# Side-chain swaps in an antibody Fv against a DUF91 protein

The target is an archaeal DUF91 domain-containing protein.

Target sequence (residues written without a prefix): MIKAKLIKHDRYVKELVSLIRPNYDSISTHIFLSNNKRVIGEIDIVAEKNGKIDVFEVKCSYRIYKARQQLRKIKKYLDKPINNFFFYCGSANLLHLINI

Starting Fv (H: for heavy, L: for light, each numbered sequentially): VH: EVKLLESGGGLVQPGGSLKLSCAASGFTFKDYGMNWVRQAPGKGLEWIGEINIDGSKTNYTPSLKDKFIISRDNAKNTLYLQMIKVRSEDTALYYCVREGSPFIPFDSWGQGTLVTVSA VL: QAVVTQESALTTSPGETVTLTCRSSTGAVTSFNFANWVQEKPDHLFTGLIGGTSYRLPGVPARFSGSLIGDKAALTITGAQTEDEAIYFCALIYNRLLVFGGGTKLTVL

Folding the sequences together gives this model.
Amino acid sequence: MIKAKLIKHDRYVKELVSLIRPNYDSISTHIFLSNNKRVIGEIDIVAEKNGKIDVFEVKCSYRIYKARQQLRKIKKYLDKPINNFFFYCGSANLLHLINI
Amino acid sequence: EVKLLESGGGLVQPGGSLKLSCAASGFTFKDYGMNWVRQAPGKGLEWIGEINIDGSKTNYTPSLKDKFIISRDNAKNTLYLQMIKVRSEDTALYYCVREGSPFIPFDSWGQGTLVTVSA
Amino acid sequence: QAVVTQESALTTSPGETVTLTCRSSTGAVTSFNFANWVQEKPDHLFTGLIGGTSYRLPGVPARFSGSLIGDKAALTITGAQTEDEAIYFCALIYNRLLVFGGGTKLTVL
């Protein structure tokens, strides 16, 4: 169950990247979030256009509360201003812009 | 307060050229992508194109690609639209519009400058 | 080339909830079309309202909300006010190309 969920999650990340790539200048996936050189989390997708960074949190199901919690953590600890925060529900193929 | 002020509109004969300007203030112009949008009399809005923060990339509505050149001068906080071989259907109000983010392309609007193409 | 279609006109009354829609000729409007809504008031005063389907821009009254309803993007005004009488344009994004709808004239009587 856990292994299958991780495989499915990574497939949804790849799917989302392919869907959003035409709209961004660059995209990075699986970015480590650090606090004084200690890894405290991982960002699923960081995308950049016109010098502005958008962040995407990917879930297999519609777990918007968990996604919002992760996005708040990213906002708090990433040492770069983030323009938009997105939640993607892979099973629903649904992308939400989230107010943090 | 974000301010966008278009200028350079006026009367031009068919086949002529015209360069519009948009003076930006109230924000760090060089950090924002920009758009041009037009509205012909009695018609809706038409997106002309966009330009990235350093002016190295532009993107246009395909049918308008050869009619317009978008450029910017970040030192002067100014966006430009060069109109090429204008035709009567290019008569419109032309708007300078700031991109807030990749998916919020129209967050701040100028008041427009009128271009009239008349024989 | 995609065509974006809106109601040409709608009438509402102060205090009513009204919903404007935005349809794509290419199929269902999805979250990947990142619908935008723009208000035009006299004389050619344009204000951005909604971007990214549902993100309300700073300074926009809370009565304005954006969503997807069925196969369309929607702008909902919950408790319309007389000053909301305006023309409302939607725009859809297709791989960096932006296409405006024809606009909806909203009358508030």

All structures and binding outcomes here are computed predictions, not measurements.

## H:D107→A

H:D107, in CDR-H3, has no lasting contact with the target. The complex bearing alanine is predicted to be looser than with the template, meaning the best design so far, here the starting Fv. No reliable bound structure emerges, so contacts can't explain the loss. The aspartate may help shape the loop.

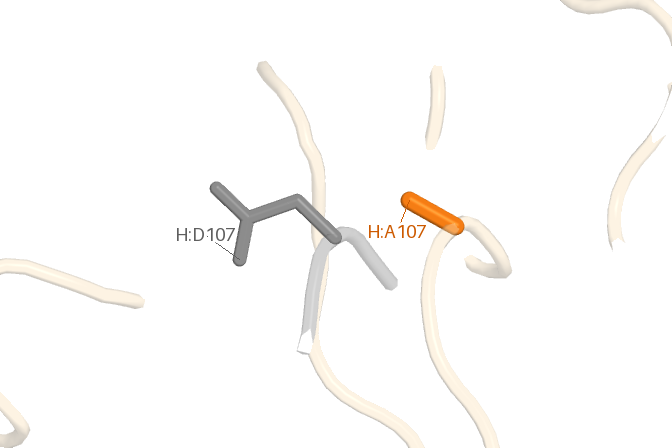
H:D107→A, old side chain in gray and new in orange, with no target residue (blue in close-ups) near enough to draw. Here and below, any dashes link polar atoms that lie close in one sampled model; the text counts only contacts that most of the models share.

## L:N95→S

L:N95, in CDR-L3, rests against target P22. All told, the serine variant is predicted to bind about the same, so the template stays. Serine makes a backbone hydrogen bond to N23, while neighbouring L:R96 loses its own bond to N23 and its salt bridge to D25. These changes may roughly cancel.

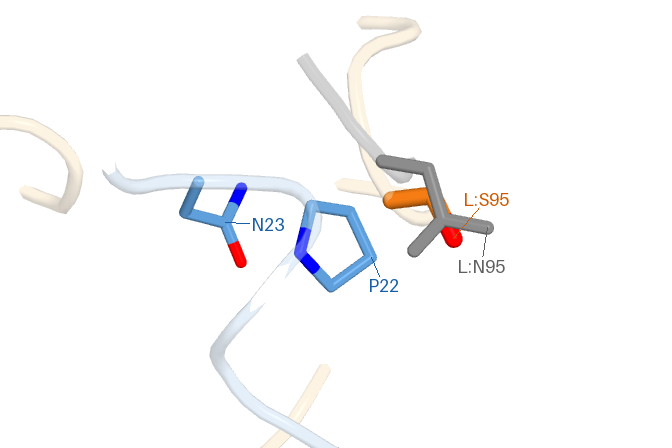
L:N95→S beside target P22 and N23.

## H:D31→S

H:D31, in CDR-H1, hydrogen-bonds to target K52 through its backbone. With serine, the modelled complex seems just as tightly bound, and the swap is dropped. The bond survives, probably because it needs no particular side chain.

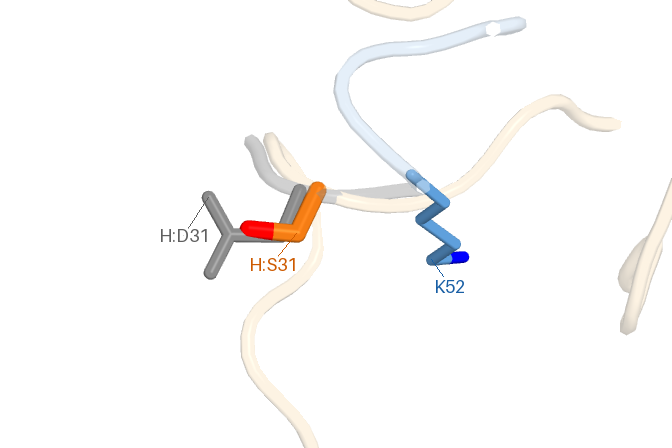
H:D31→S beside target K52.

## H:E99→Q

H:E99, in CDR-H3, forms a salt bridge with target K49 and a hydrogen bond with N50. Here's the takeaway for glutamine: predicted binding deteriorates. The Fv can't be placed with confidence. Glutamine keeps glutamate's size but is neutral, which points to the charge facing K49 as the missing piece.

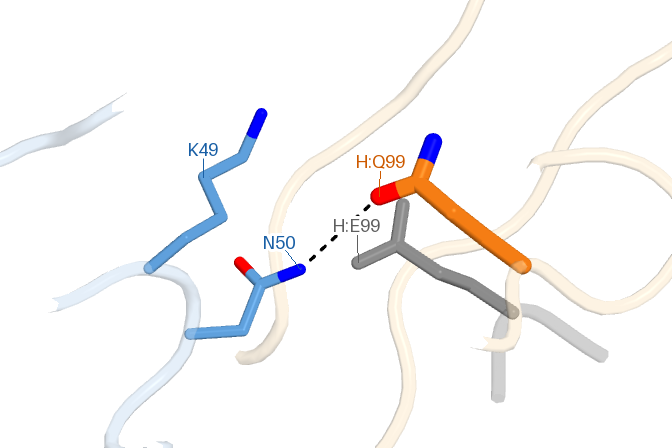
H:E99→Q with target K49 and N50.

## H:F103→R + L:S31→F

H:F103, in CDR-H3, lies against target N23, Y24 and F86. L:S31, in CDR-L1, touches target L95 and hydrogen-bonds to its backbone. Given both swaps, the binder is expected to bind far worse. No convincing binding mode remains. Arginine may bury a charge among aromatic rings, and phenylalanine lacks serine's hydroxyl, but the blame can't be divided.

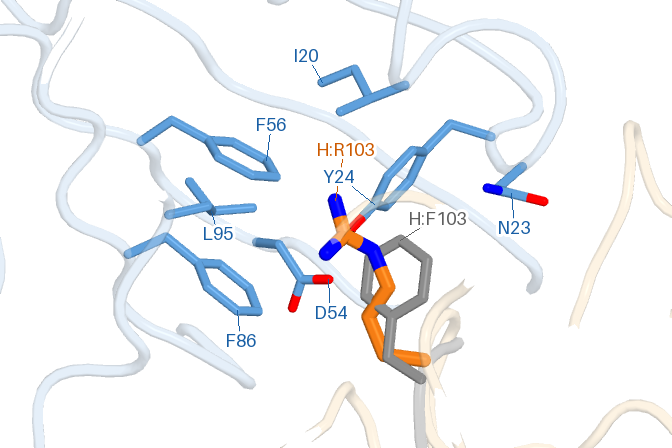
H:F103→R amid target residues including N23, Y24 and F86.

## H:P102→I

H:P102, in CDR-H3, sits against target Y24 and K49. The modelled complex bearing isoleucine is likely no tighter or looser than with the template, which stays. Isoleucine keeps both contacts and reaches N23. Elsewhere, H:K57 gains a salt bridge to D25 and L:R96 loses its backbone bond to N23, apparently an even trade.

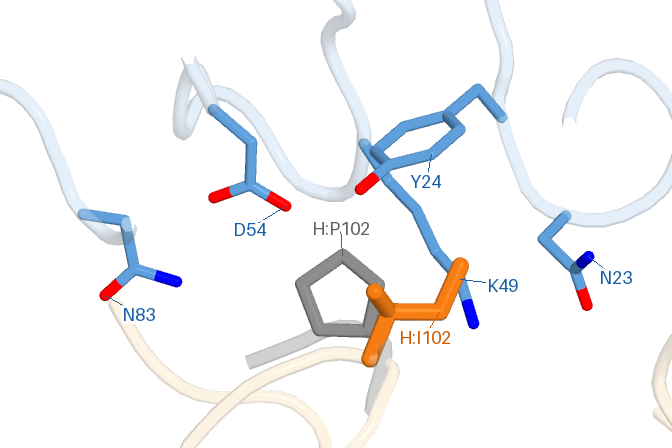
H:P102→I near target N23, Y24 and K49.

## L:Y55→W

L:Y55, in CDR-L2, leans on target L97. All told, the tryptophan variant is expected to bind no differently, and it isn't kept. It still meets L97, but hydrogen bonds from H:S101 to N84 and L:R96 to N23 disappear, as does L:S31's packing against target L95. The bigger ring seems to buy nothing overall.

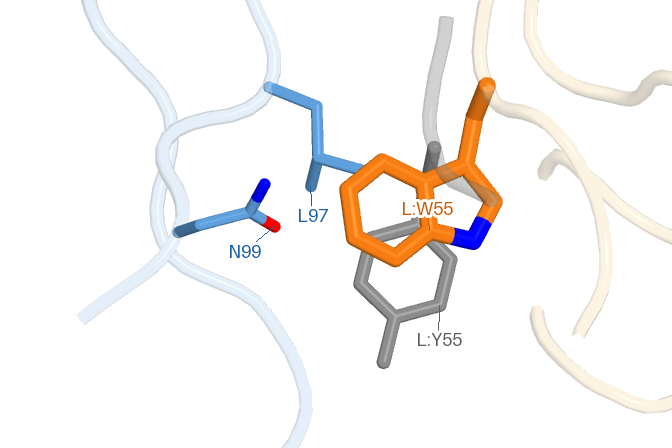
L:Y55→W with target L97 and N99.

## L:S31→L + L:R96→T

L:S31 bonds to the backbone of target L95. L:R96, in CDR-L3, touches and hydrogen-bonds to P22 and N23 and pairs with D25, although it lies near the like-charged K49. With these swaps, the predicted complex seems far more loosely bound, with no trustworthy arrangement. Losing the hydroxyl, the salt bridge or both could account for that.

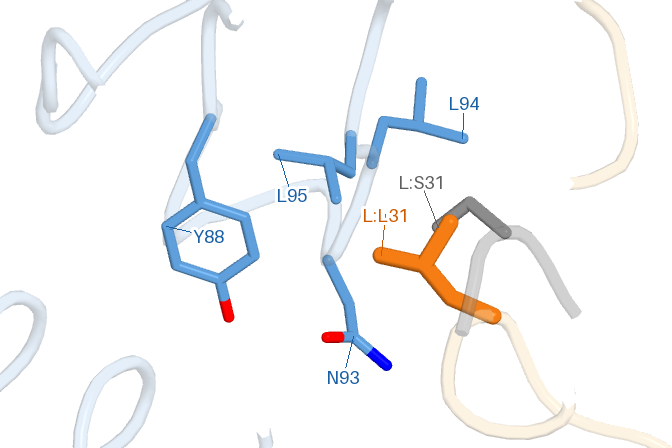
L:S31→L near target Y88, N93, L94 and L95.

## H:P102→R + L:R96→P

H:P102 contacts target Y24 and K49, while L:R96 holds P22, N23 and D25. Here's the takeaway for this pair: computed binding deteriorates sharply. The new contacts are uncertain. The incoming arginine may repel K49, while proline can't pair with D25 and could distort CDR-L3.

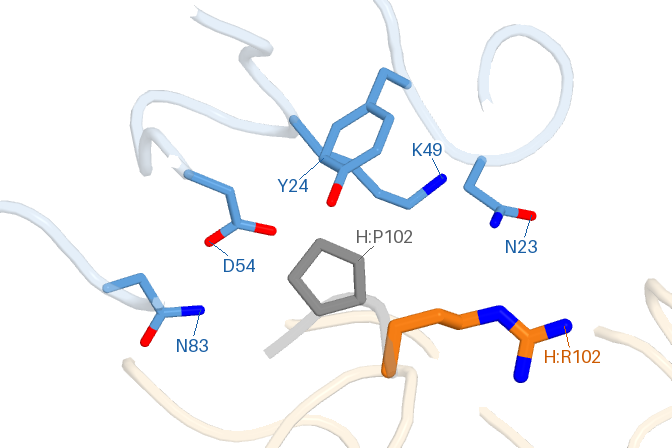
H:P102→R near target Y24, K49 and D54.

## H:E99→S

This swap shortens the glutamate that engages target K49 and N50. Given serine, the binder is expected to bind worse. As with glutamine, no dependable complex is modelled. Both a long and a short neutral replacement fall behind, which suggests that the negative charge matters.

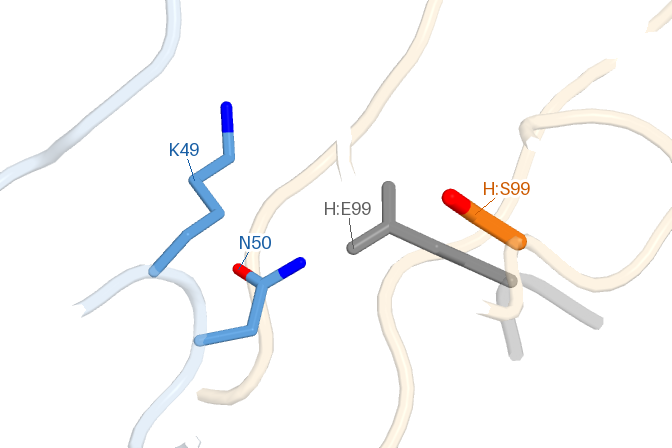
H:E99→S with target K49 and N50.

## H:Y32→L + L:F32→Y

H:Y32, in CDR-H1, lies along target K52. L:F32, in CDR-L1, nestles among L16, L19, I20, Y88 and L95. The complex bearing both swaps is predicted to be much looser than with the template, and its geometry is unresolved. A hydroxyl may be costly in that greasy patch, though losing the ring against K52 could also contribute.

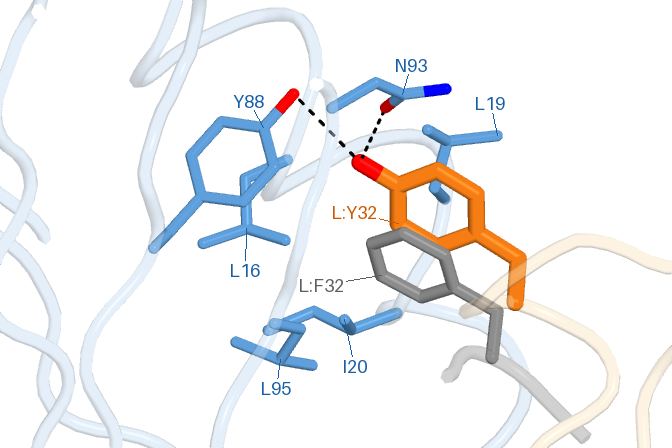
L:F32→Y among target L16, L19, I20, Y88 and L95.

## H:D31→N + H:F103→L

H:D31 makes the backbone bond to target K52, and H:F103 contacts N23, Y24 and F86. All told, this variant is predicted to bind far more strongly, and it becomes the template.

Both new residues keep those contacts. H:P102 now also reaches K52 and D54, while L:R96 settles against K49 and gives up its bond to the P22 backbone. Leucine, smaller but still hydrophobic, may let CDR-H3 seat more closely. Neither swap is tried alone, so neither can claim the gain.

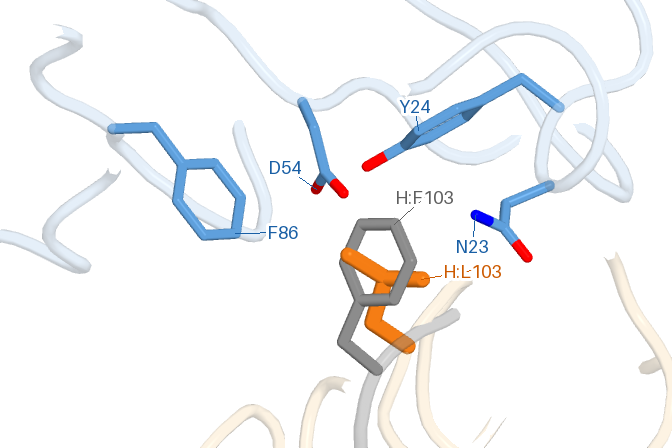
H:F103→L with target N23, Y24, D54 and F86.

## L:L98→W

L:L98, in CDR-L3, makes no consistent target contact. With tryptophan, the modelled complex seems more tightly bound, and the swap joins the template. Tryptophan has no steady contact either, but H:P102 gains a backbone hydrogen bond to N84, and L:I93 and L:R96 pick up packing against N23. The larger side chain may brace the loops from behind.

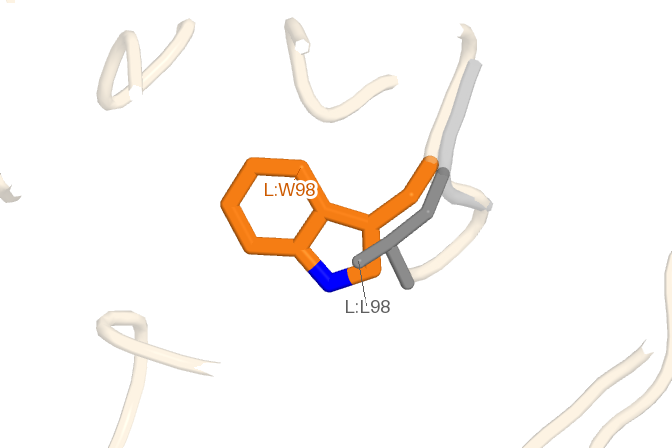
L:L98→W, with no target residue close enough to show.

## L:Y55→Q

This swap replaces the tyrosine ring on target L97 with a flexible amide. Here's the takeaway: predicted binding improves, and glutamine is carried forward. It touches the same leucine, so the contacts don't explain the gain. Together with the tryptophan design, this suggests that no aromatic ring is needed here.

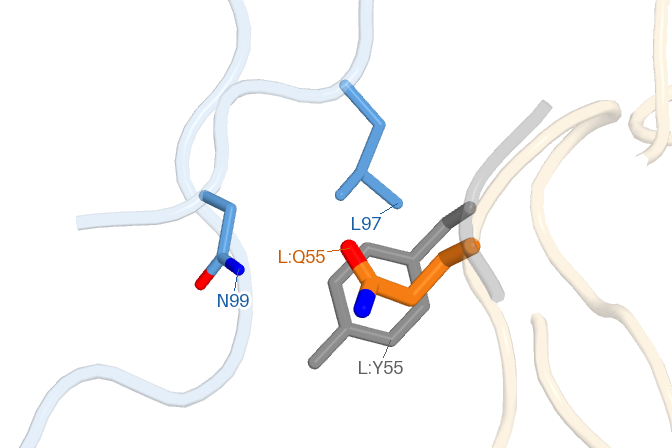
L:Y55→Q with target L97 and N99.

## L:G52→P

L:G52, in CDR-L2, only grazes target L97. Given proline, the binder is predicted to bind better, and this design becomes the template. Proline presses against N84 and F86, and H:L103 regains a contact with F86 that has lapsed along the way. The ring plausibly fills space that glycine leaves empty, and it may also stiffen the loop.

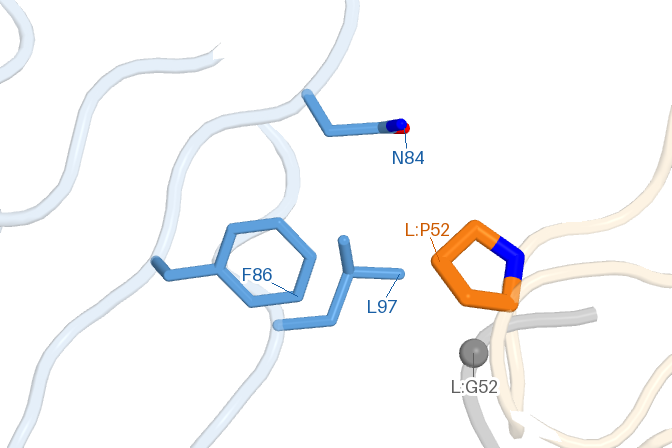
L:G52→P with target N84, F86 and L97.

## H:E99→K + L:R96→T

H:E99 pairs with target K49 and bonds to N50. L:R96 by now touches P22 and K49, hydrogen-bonds to N23 and Y24, and pairs with D25. The complex bearing both swaps is expected to be far looser than with the template, which stays. No credible structure results. Lysine probably repels K49, and threonine can't form the D25 salt bridge, though their separate costs are unknown.

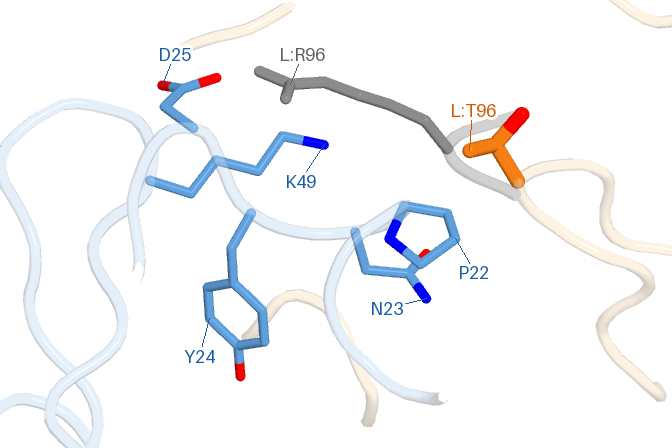
L:R96→T with target P22, N23, Y24, D25 and K49.

## What this target wants

The best design carries H:D31→N + H:F103→L + L:L98→W + L:Y55→Q + L:G52→P. It is predicted to bind far better than the starting Fv, with a confidently modelled interface.

Final sequence: VH: EVKLLESGGGLVQPGGSLKLSCAASGFTFKNYGMNWVRQAPGKGLEWIGEINIDGSKTNYTPSLKDKFIISRDNAKNTLYLQMIKVRSEDTALYYCVREGSPLIPFDSWGQGTLVTVSA VL: QAVVTQESALTTSPGETVTLTCRSSTGAVTSFNFANWVQEKPDHLFTGLIGPTSQRLPGVPARFSGSLIGDKAALTITGAQTEDEAIYFCALIYNRLWVFGGGTKLTVL

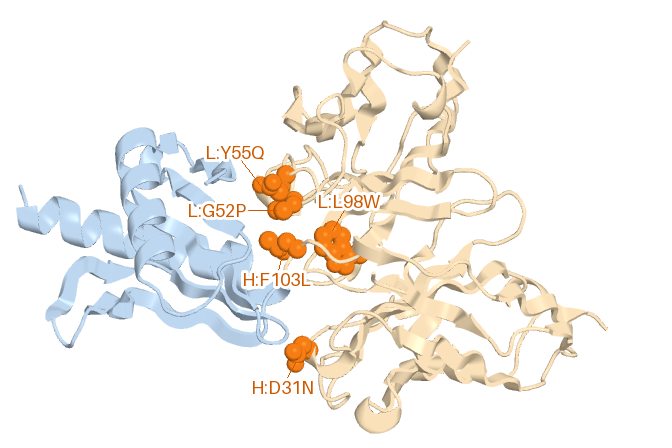
The whole final complex, target in pale blue and binder in pale orange, with the changed side chains as orange spheres.

The predictions favor matched charges: acidic H:E99 and H:E50 facing target K49, and basic L:R96 facing D25. The evidence is clearest for H:E99, where both neutral swaps weaken predicted binding. L:R96 is replaced only in pairs of swaps, and H:E50 is never varied.

They also favor snug nonpolar packing: L:F32 in the patch around target L16, L19 and I20, H:P102 and H:L103 against Y24, and H:L103 and L:P52 against F86. Bulk seems to help indirectly at L:W98, while glutamine is preferred to tyrosine at L:55. H:31 binds through its backbone and accepts several small polar residues.

The predictions argue against removing the acid at H:E99 or trimming H:D107 to alanine, even though the latter has no steady target contact. More tentatively, since these swaps come in pairs, they disfavor arginine at H:102 or H:103, bulky hydrophobes at L:31, a hydroxyl at L:32, and loss of H:Y32 or L:R96.